# Fitting an antibody to a glutaredoxin domain

How can one binding surface satisfy charged side chains, greasy patches and exposed backbone at once? This site on a glutaredoxin domain-containing protein from Bacilli presents all three, and polar groups that lose their water on binding need new partners.

Target sequence: MTQTNQEANIILWAKDGCHYCQEIKDFFQEKELAYQVIDVTQQDNFRDILFAKYGIRYVPVVEVAPAGSQTYQGITDLGLEHVINGLRQAEIGV

Starting antibody Fv: VH: QVQLKESGPGLVAPSQSLSITCTVSGFSLSIARINWVRQPPGKGLEWLGMIAFRGRTDYNSALKSRLSISKDNSKSQVFLKMNSLHTDDTARYYCARVYRMGMAYWGQGTTLTVSS VL: DIQMTQSPASLSASVGETVTITCRASGNDSDLLAWYQQKQGKSPQLLVYYASKLADGVPSRFSGSGSGTQYSLKINSLQPEDFGSYYCQHVGDDPPTFGGGTKLEIK

Predicted starting complex, target first:
């Protein structure tokens, strides 16, 4: 059985109408990566969580925990290239 | 080392078309978002448009009917085309790469003069 | 499109003074606002991103602040190398428009 990226945990913080967010979703779907979405569109308290963790209130934010880990790394820089770099640092083949 | 360099015709007559090439190095164009910005002499910066890594483009709404942005990832080149030039299009034209949350890398720009 | 209204259009100040430049956005866009410095004849250089974070190598006398639709760039203890033009930009999703600019001149 081939090990897949679905053993890692990927969370995308996103909102409606966000083109950067959609680019990341399209990339995850193209690469067949499993991920969960936290939708902040009408959830200001979710933005408070991002602020407490990362000092930012914008989306997209990608969080990744490698397989078998409960420790998430946050990717807060805007743009797909930063998401790709962060996934590679978590040893997710992309 | 990240670099961007614009090259264009320098001088063009009114009603003709502009074609400017942005050649990049030090990063993969296939995963980057590139913006085009111009600056008329003595005036401010004007965003023209952008191309995202998957080829989605967006344009300044006032100029949209005259602009086209495309790229060739294998040549590390981004292309700006502008049709129906008039003297108000005289400006310095820049390409810039978004990094983190801003346009952190800029080319030196290339000057276009539109004159009869 | 989100429009940026930047003020003042020009500003004259002496070395050592503190100056403030402001931008108002026509809509709220998650505080994804950048500030740029442009010296005459040069390309713009990023000073501040996400309204308040300094880009690498930018002196600490620069600071950005604001949220929602109101933003400011503050330059403490103005130095001779700080004169030039300053631009704000909404770097959010679409389209990332610039403010009209502020020309900072030394008295």
């Amino acid at each position: 059985m081939t090990q897949t990226n679905q053993e890692a945990n990927i969370i995308l913080w996103a909102k409606d109408g966000c083109h950067y967010c959609q680019e990341i979703k399209d990339f995850f779907q193209e690469k067949e990566l499993a991920y969960q979405v936290i939708d902040v569109t009408q959830q200001d308290n979710f933005r408070d969580i991002l602020f407490a963790k990362y000092g930012i209130r914008y989306v997209p934010v990608v969080e990744v925990a490698p397989a078998g880990s409960q420790t998430y790394q946050g990717i807060t820089d805007l743009g797909l290239e930063h998401v790709i770099n962060g996934l590679r640092q978590a040893e997710i083949g992309v | 080392q990240v670099q961007l360099k614009e090259s264009g015709p320098g001088l063009v007559a009114p009603s003709q078309s502009l074609s400017i090439t942005c050649t990049v190095s030090g990063f993969s164009l296939s995963i980057a978002r590139i913006n085009w910005v111009r600056q008329p002499p003595g005036k401010g910066l004007e965003w023209l448009g952008m191309i995202a890594f998957r080829g989605r483009t967006d344009y300044n709404s006032a100029l949209k009917s005259r602009l086209s942005i495309s790229k060739d990832n294998s040549k590390s080149q981004v292309f700006l085309k502008m049709n129906s030039l008039h003297t108000d299009d005289t400006a310095r034209y820049y390409c810039a790469r978004v990094y983190r949350m801003g346009m952190a890398y800029w080319g030196q720009g290339t000057t276009l003069t539109v004159s009869s | 499109d989100i429009q940026m209204t930047q003020s003042p259009a020009s500003l004259s100040a002496s070395v050592g003074e503190t100056v403030t430049i402001t931008c108002r956005a026509s809509g709220n866009d998650s505080d994804l606002l950048a500030w740029y410095q442009q010296k005459q004849g040069k390309s713009p250089q990023l000073l501040v991103y996400y309204a308040s974070k300094l880009a690498d190598g930018v002196p600490s006398r620069f600071s950005g602040s604001g949220s929602g639709t109101q933003y400011s760039l503050k330059i403490n203890s103005l130095q001779p190398e700080d004169f030039g033009s300053y631009y704000c930009q909404h770097v959010g999703d679409d389209p990332p428009t610039f403010g009209g600019g502020t020309k900072l001149e030394i008295k």

Nothing here is measured: both the structures and the outcomes are computed predictions. Each mutant is compared with the parent sequence, the best design so far. Antibody residues are labelled heavy-chain or light-chain and numbered sequentially along each chain.

## Mutant 1

Would heavy-chain Y99R with light-chain S30N outcompete the parent sequence?

Prediction: Plausibly not; they look evenly matched, so the parent stays.

Heavy-chain R99 trades packing on target H82 for a salt bridge with E81. Light-chain N30 only grazes target Y58, where serine packed. Gains and losses may cancel.

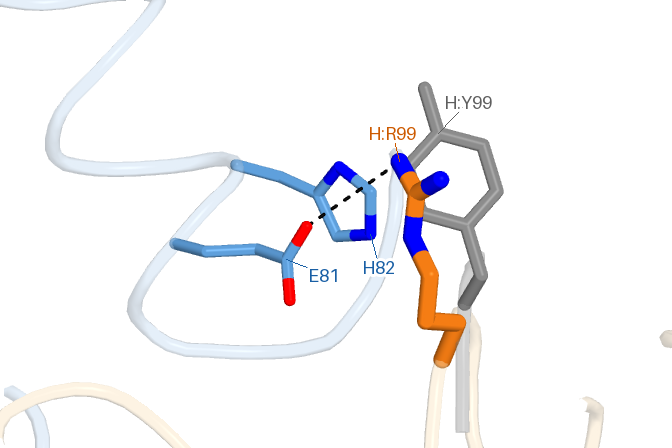
Heavy-chain Y99R near target E81 and H82, with the old side chain gray, the new one orange and target residues blue. Each close-up shows one of several predicted models, with close polar atoms joined by dashes; the discussion ignores those that don't recur across predictions.

## Mutant 2

How does heavy-chain S30A with light-chain S30D compare with the parent in predicted affinity?

Prediction: It outperforms the parent, and both changes carry forward.

Light-chain D30 still packs against target Y58 and adds salt bridges with K15 and R47. Heavy-chain position 30 makes no lasting contact before or after. Charge pairing is the likely explanation, although neither change is tested alone.

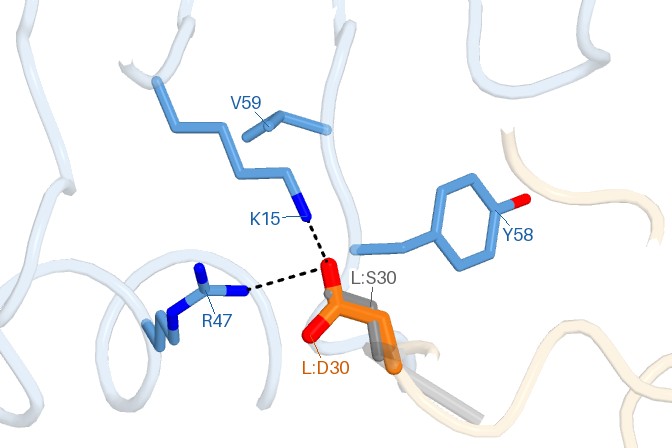
Light-chain S30D near target K15, R47, Y58 and V59.

## Mutant 3

After light-chain Y50M, does the antibody attach better?

Prediction: No, it is expected to attach less well. Tyrosine stays.

Tyrosine lies against target I56 and Y58 and hydrogen-bonds to the R57 backbone. Methionine keeps only the Y58 contact, suggesting that the ring and hydroxyl suit this loop.

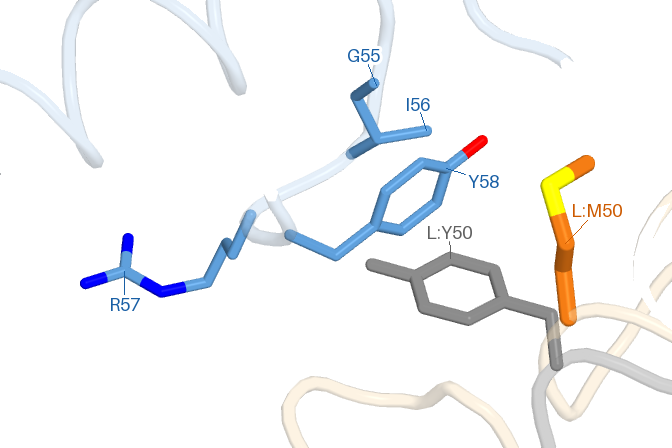
Light-chain Y50M near target I56, R57 and Y58.

## Mutant 4

Would you expect light-chain D93F to help engagement?

Prediction: No, it should hinder engagement, and the change is dropped.

Aspartate hydrogen-bonds to the backbone and side chain of target H19. Phenylalanine instead rests against target K15, which probably cannot repay the lost polar contacts.

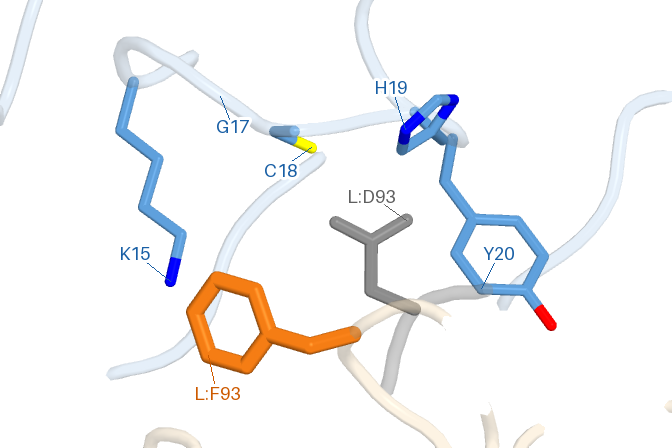
Light-chain D93F near target K15, C18 and H19.

## Mutant 5

Light-chain D30N with light-chain V91L: keep, cut or indifferent?

Prediction: Cut; modelled binding worsens.

Neutral light-chain N30 loses the salt bridges with target K15 and R47, while light-chain L91, like valine, only brushes target Y20. Light-chain D93 also leaves target H19 for K15. The lost charge is a plausible cause, but leucine may contribute.

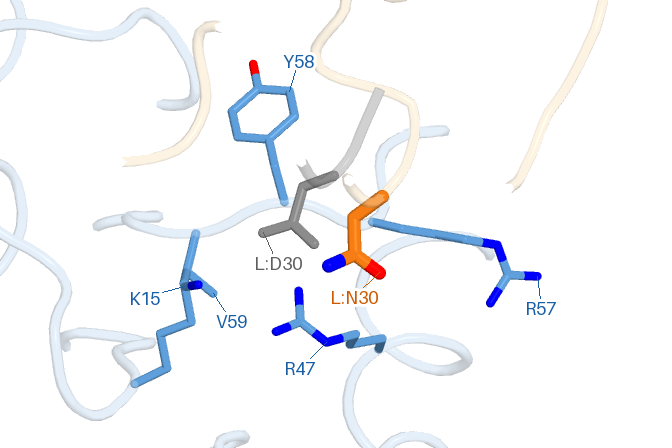
Light-chain D30N near target K15, R47 and Y58.

## Mutant 6

Would light-chain V91W outcompete the parent sequence?

Prediction: No, plausibly it would lose. Valine stays.

Tryptophan turns a glancing contact with target Y20 into packing. However, light-chain L32 loses target L78, and hydrogen bonds to target H19 and H82 disappear. The bulky ring may displace its neighbours.

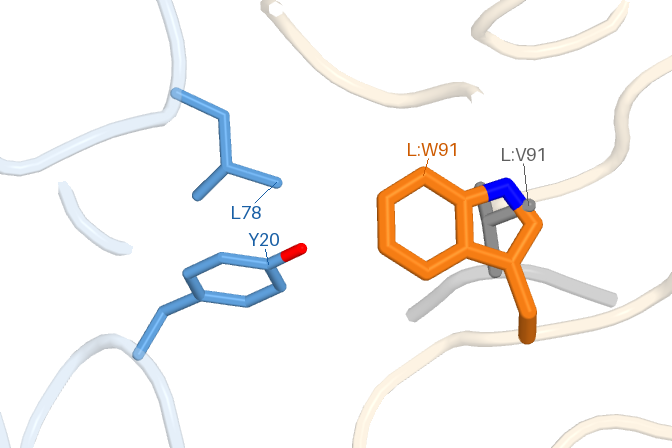
Light-chain V91W near target Y20 and L78, with the old binder laid onto the new pose.

## Mutant 7

How does light-chain D93N compare with the parent in predicted affinity?

Prediction: It far outperforms the parent and replaces it.

Asparagine keeps the hydrogen bonds to target H19 and adds one to the G17 backbone. Its amide can donate as well as accept hydrogen bonds, which probably suits this loop better than aspartate does. The light-chain D94 backbone also bonds to target H19, although heavy-chain R56 loses its salt bridge with target E23.

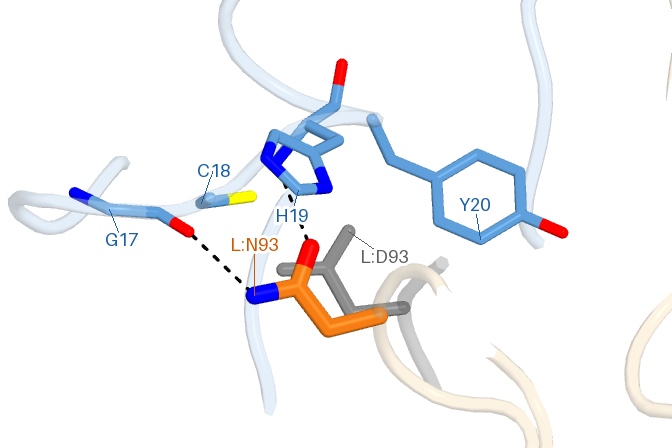
Light-chain D93N near target G17, C18 and H19.

## Mutant 8

Does heavy-chain R33I make the antibody attach better?

Prediction: No, modelled attachment is far weaker. Arginine stays.

Both side chains pack against target Y20, but only arginine pairs with E23. Losing that salt bridge probably matters, and light-chain N93 also loses its bond to target G17.

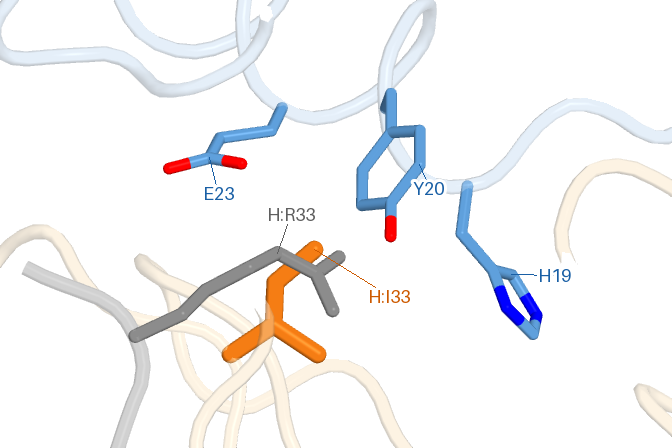
Heavy-chain R33I near target H19, Y20 and E23.

## Mutant 9

Should heavy-chain R54N help the antibody engage?

Prediction: No, engagement seems unaffected, so the parent stays.

Arginine forms a salt bridge with target E30, whereas asparagine scarcely reaches D26. This bridge appears dispensable, perhaps because water competes well for its charges.

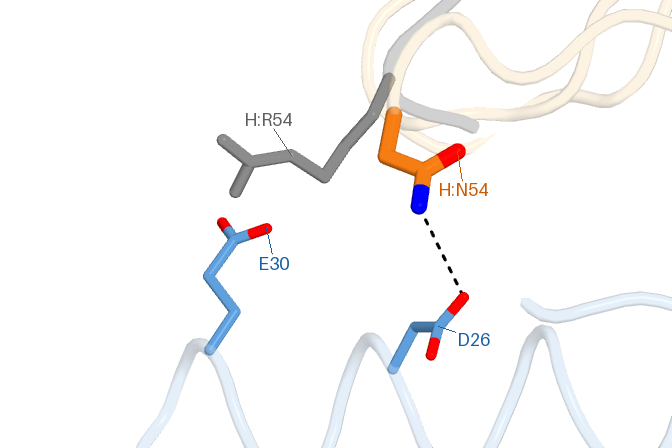
Heavy-chain R54N near target D26 and E30.

## Mutant 10

What is the call on light-chain N93Y: keep, cut or indifferent?

Prediction: Cut; computed binding worsens greatly.

Tyrosine packs against target K15, C18 and V59 and bonds to the V59 backbone, but abandons asparagine's bonds to G17 and H19. Heavy-chain R100 also loses its backbone bond with target L78, suggesting that accommodating the ring shifts the wider interface.

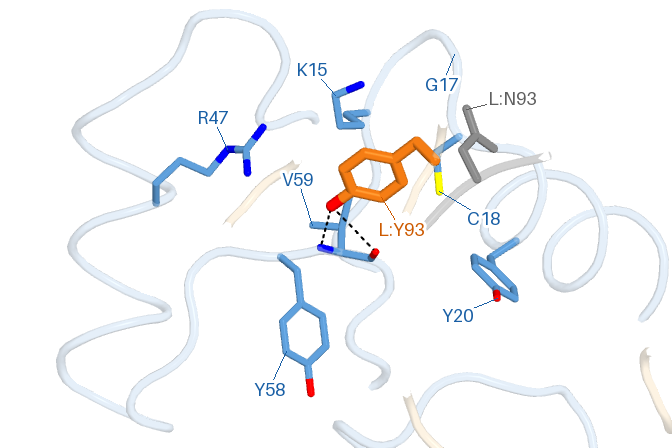
Light-chain N93Y near target K15, G17, C18 and V59.

## Mutant 11

Would heavy-chain F53Y outcompete the parent sequence?

Prediction: Yes, plausibly it would, and it becomes the parent.

The ring keeps target F27 and L80, gives up E23 and gains I84. Tyrosine may sit better on this hydrophobic helical patch; its hydroxyl shows no steady hydrogen bond to the target. Elsewhere, light-chain D30 gains a bond to the target V59 backbone.

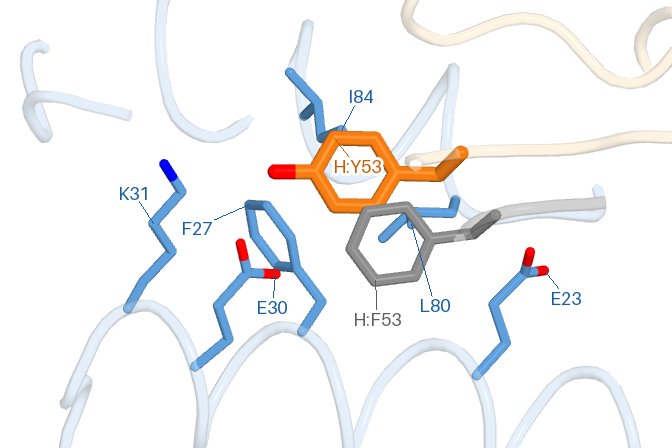
Heavy-chain F53Y near target E23, F27, L80 and I84.

## Mutant 12

How does light-chain N93Y compare with this new parent in predicted affinity?

Prediction: It falls short. Asparagine stays.

Tyrosine again reaches target K15, C18 and V59, and now its backbone bonds to H19. Yet the bonds to target G17 and L78 are again lost, so extra packing seems a poor substitute.

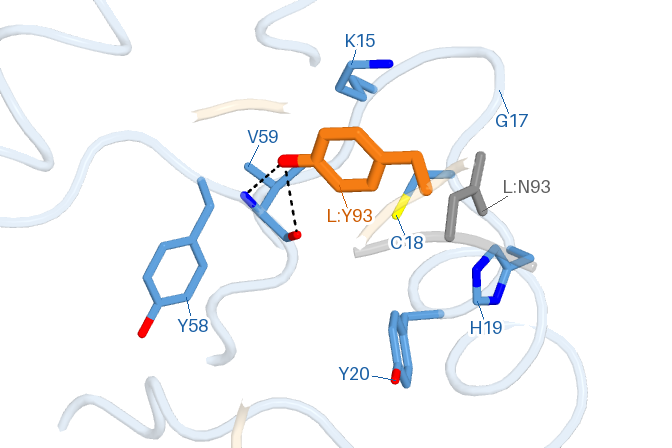
Light-chain N93Y near target K15, G17, H19 and V59.

## Mutant 13

With heavy-chain S28D and A52L, does the antibody attach better?

Prediction: No, it should attach far less well. Neither change is kept.

Neither new side chain steadily contacts the target, and only the original alanine grazed target E23. Bonds to the target backbone at G17, V59 and L78 vanish elsewhere. The effect looks indirect, and this pair cannot show which change causes it.

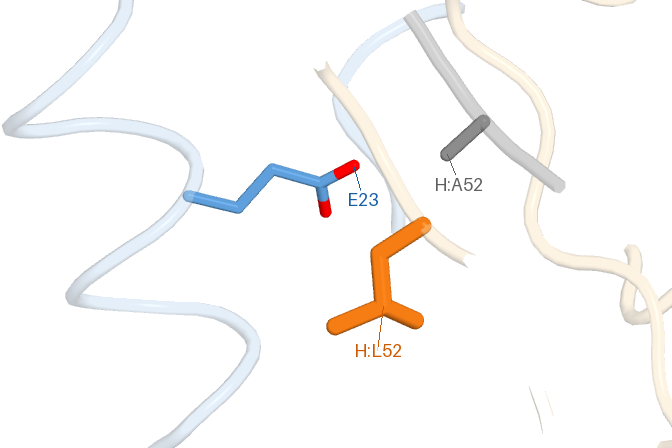
Heavy-chain A52L near target E23.

## Mutant 14

Would you expect heavy-chain A52L alone to help engagement?

Prediction: No, it should hinder engagement severely. Alanine stays.

Leucine alone is thus enough for a large loss. It only skims target H19 and E23, so direct contacts explain little. Its bulk may reposition the loop, since neighbouring heavy-chain Y53 moves from target I84 to E23.

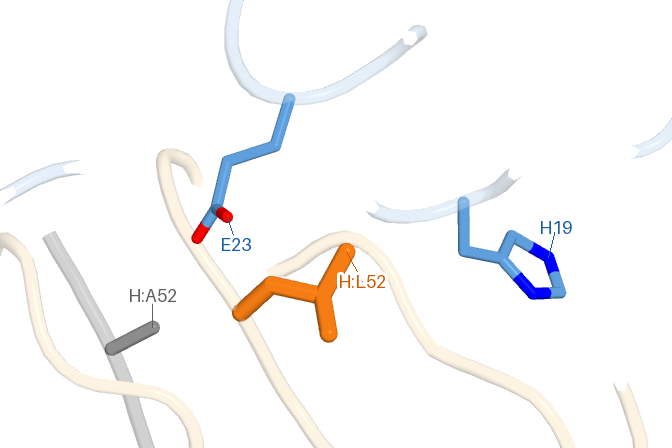
Heavy-chain A52L near target H19 and E23.

## Mutant 15

Heavy-chain R33I in the current parent: keep, cut or indifferent?

Prediction: Cut; modelled binding is far worse.

As in mutant 8, packing on target Y20 survives while the E23 salt bridge disappears. The repeat supports a need for positive charge here.

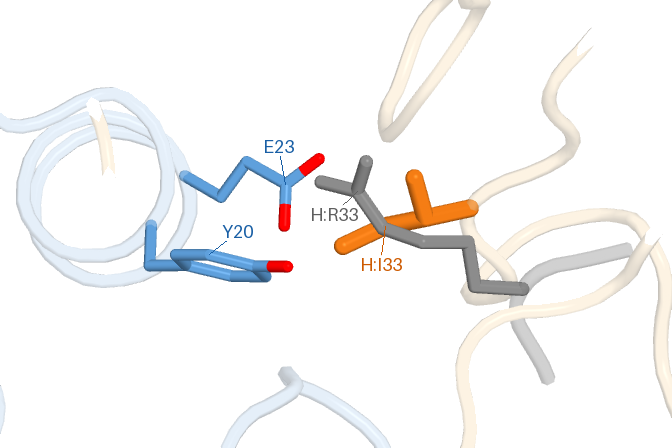
Heavy-chain R33I near target Y20 and E23.

## Mutant 16

Would heavy-chain Y99T with heavy-chain M101L outcompete the parent sequence?

Prediction: No, plausibly it would lose. The parent stays.

Threonine hardly reaches target H82, where tyrosine packed. Leucine keeps methionine's contact with target Y58 and adds D77 and L78. The lost ring may outweigh this gain, but the changes are not separated.

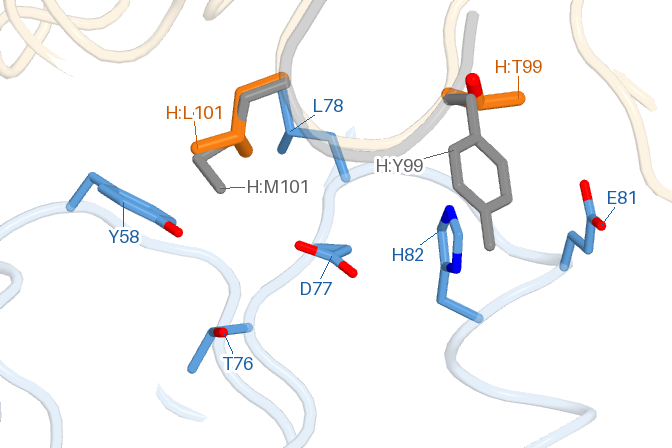
Heavy-chain Y99T and M101L near target Y58, D77, L78 and H82.

## What this target wants

The best design comes from mutant 11 and carries heavy-chain S30A and F53Y with light-chain S30D and D93N. It is predicted to bind far better than the start, with a confidently modelled interface.

Final sequence: VH: QVQLKESGPGLVAPSQSLSITCTVSGFSLAIARINWVRQPPGKGLEWLGMIAYRGRTDYNSALKSRLSISKDNSKSQVFLKMNSLHTDDTARYYCARVYRMGMAYWGQGTTLTVSS VL: DIQMTQSPASLSASVGETVTITCRASGNDDDLLAWYQQKQGKSPQLLVYYASKLADGVPSRFSGSGSGTQYSLKINSLQPEDFGSYYCQHVGNDPPTFGGGTKLEIK

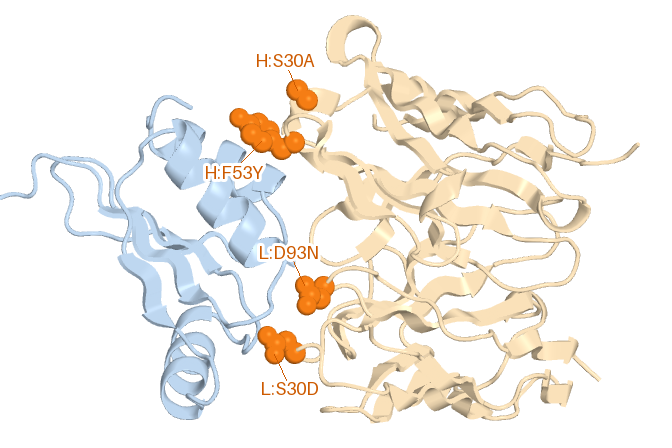
The final complex, with the target pale blue, the binder pale orange and side chains that differ from the start as orange spheres.

On the light chain, the predictions favor a small amide at 93 for target G17 and H19, tyrosine at 50 along target I56 to Y58, and probably an acid at 30 for target K15 and R47. On the heavy chain, they favor arginine at 33 opposite target E23 and tyrosine at 53 against target F27, L80 and I84. The charge at heavy-chain 54 appears optional.

They disfavor aromatic rings at light-chain 93 and extra bulk at light-chain 91 or heavy-chain 52. Several mutants gain packing yet fare worse while losing hydrogen bonds elsewhere, so the predictions favor preserving the bonds to the target backbone, especially from light-chain N93 to target G17 and from heavy-chain R100 to target L78.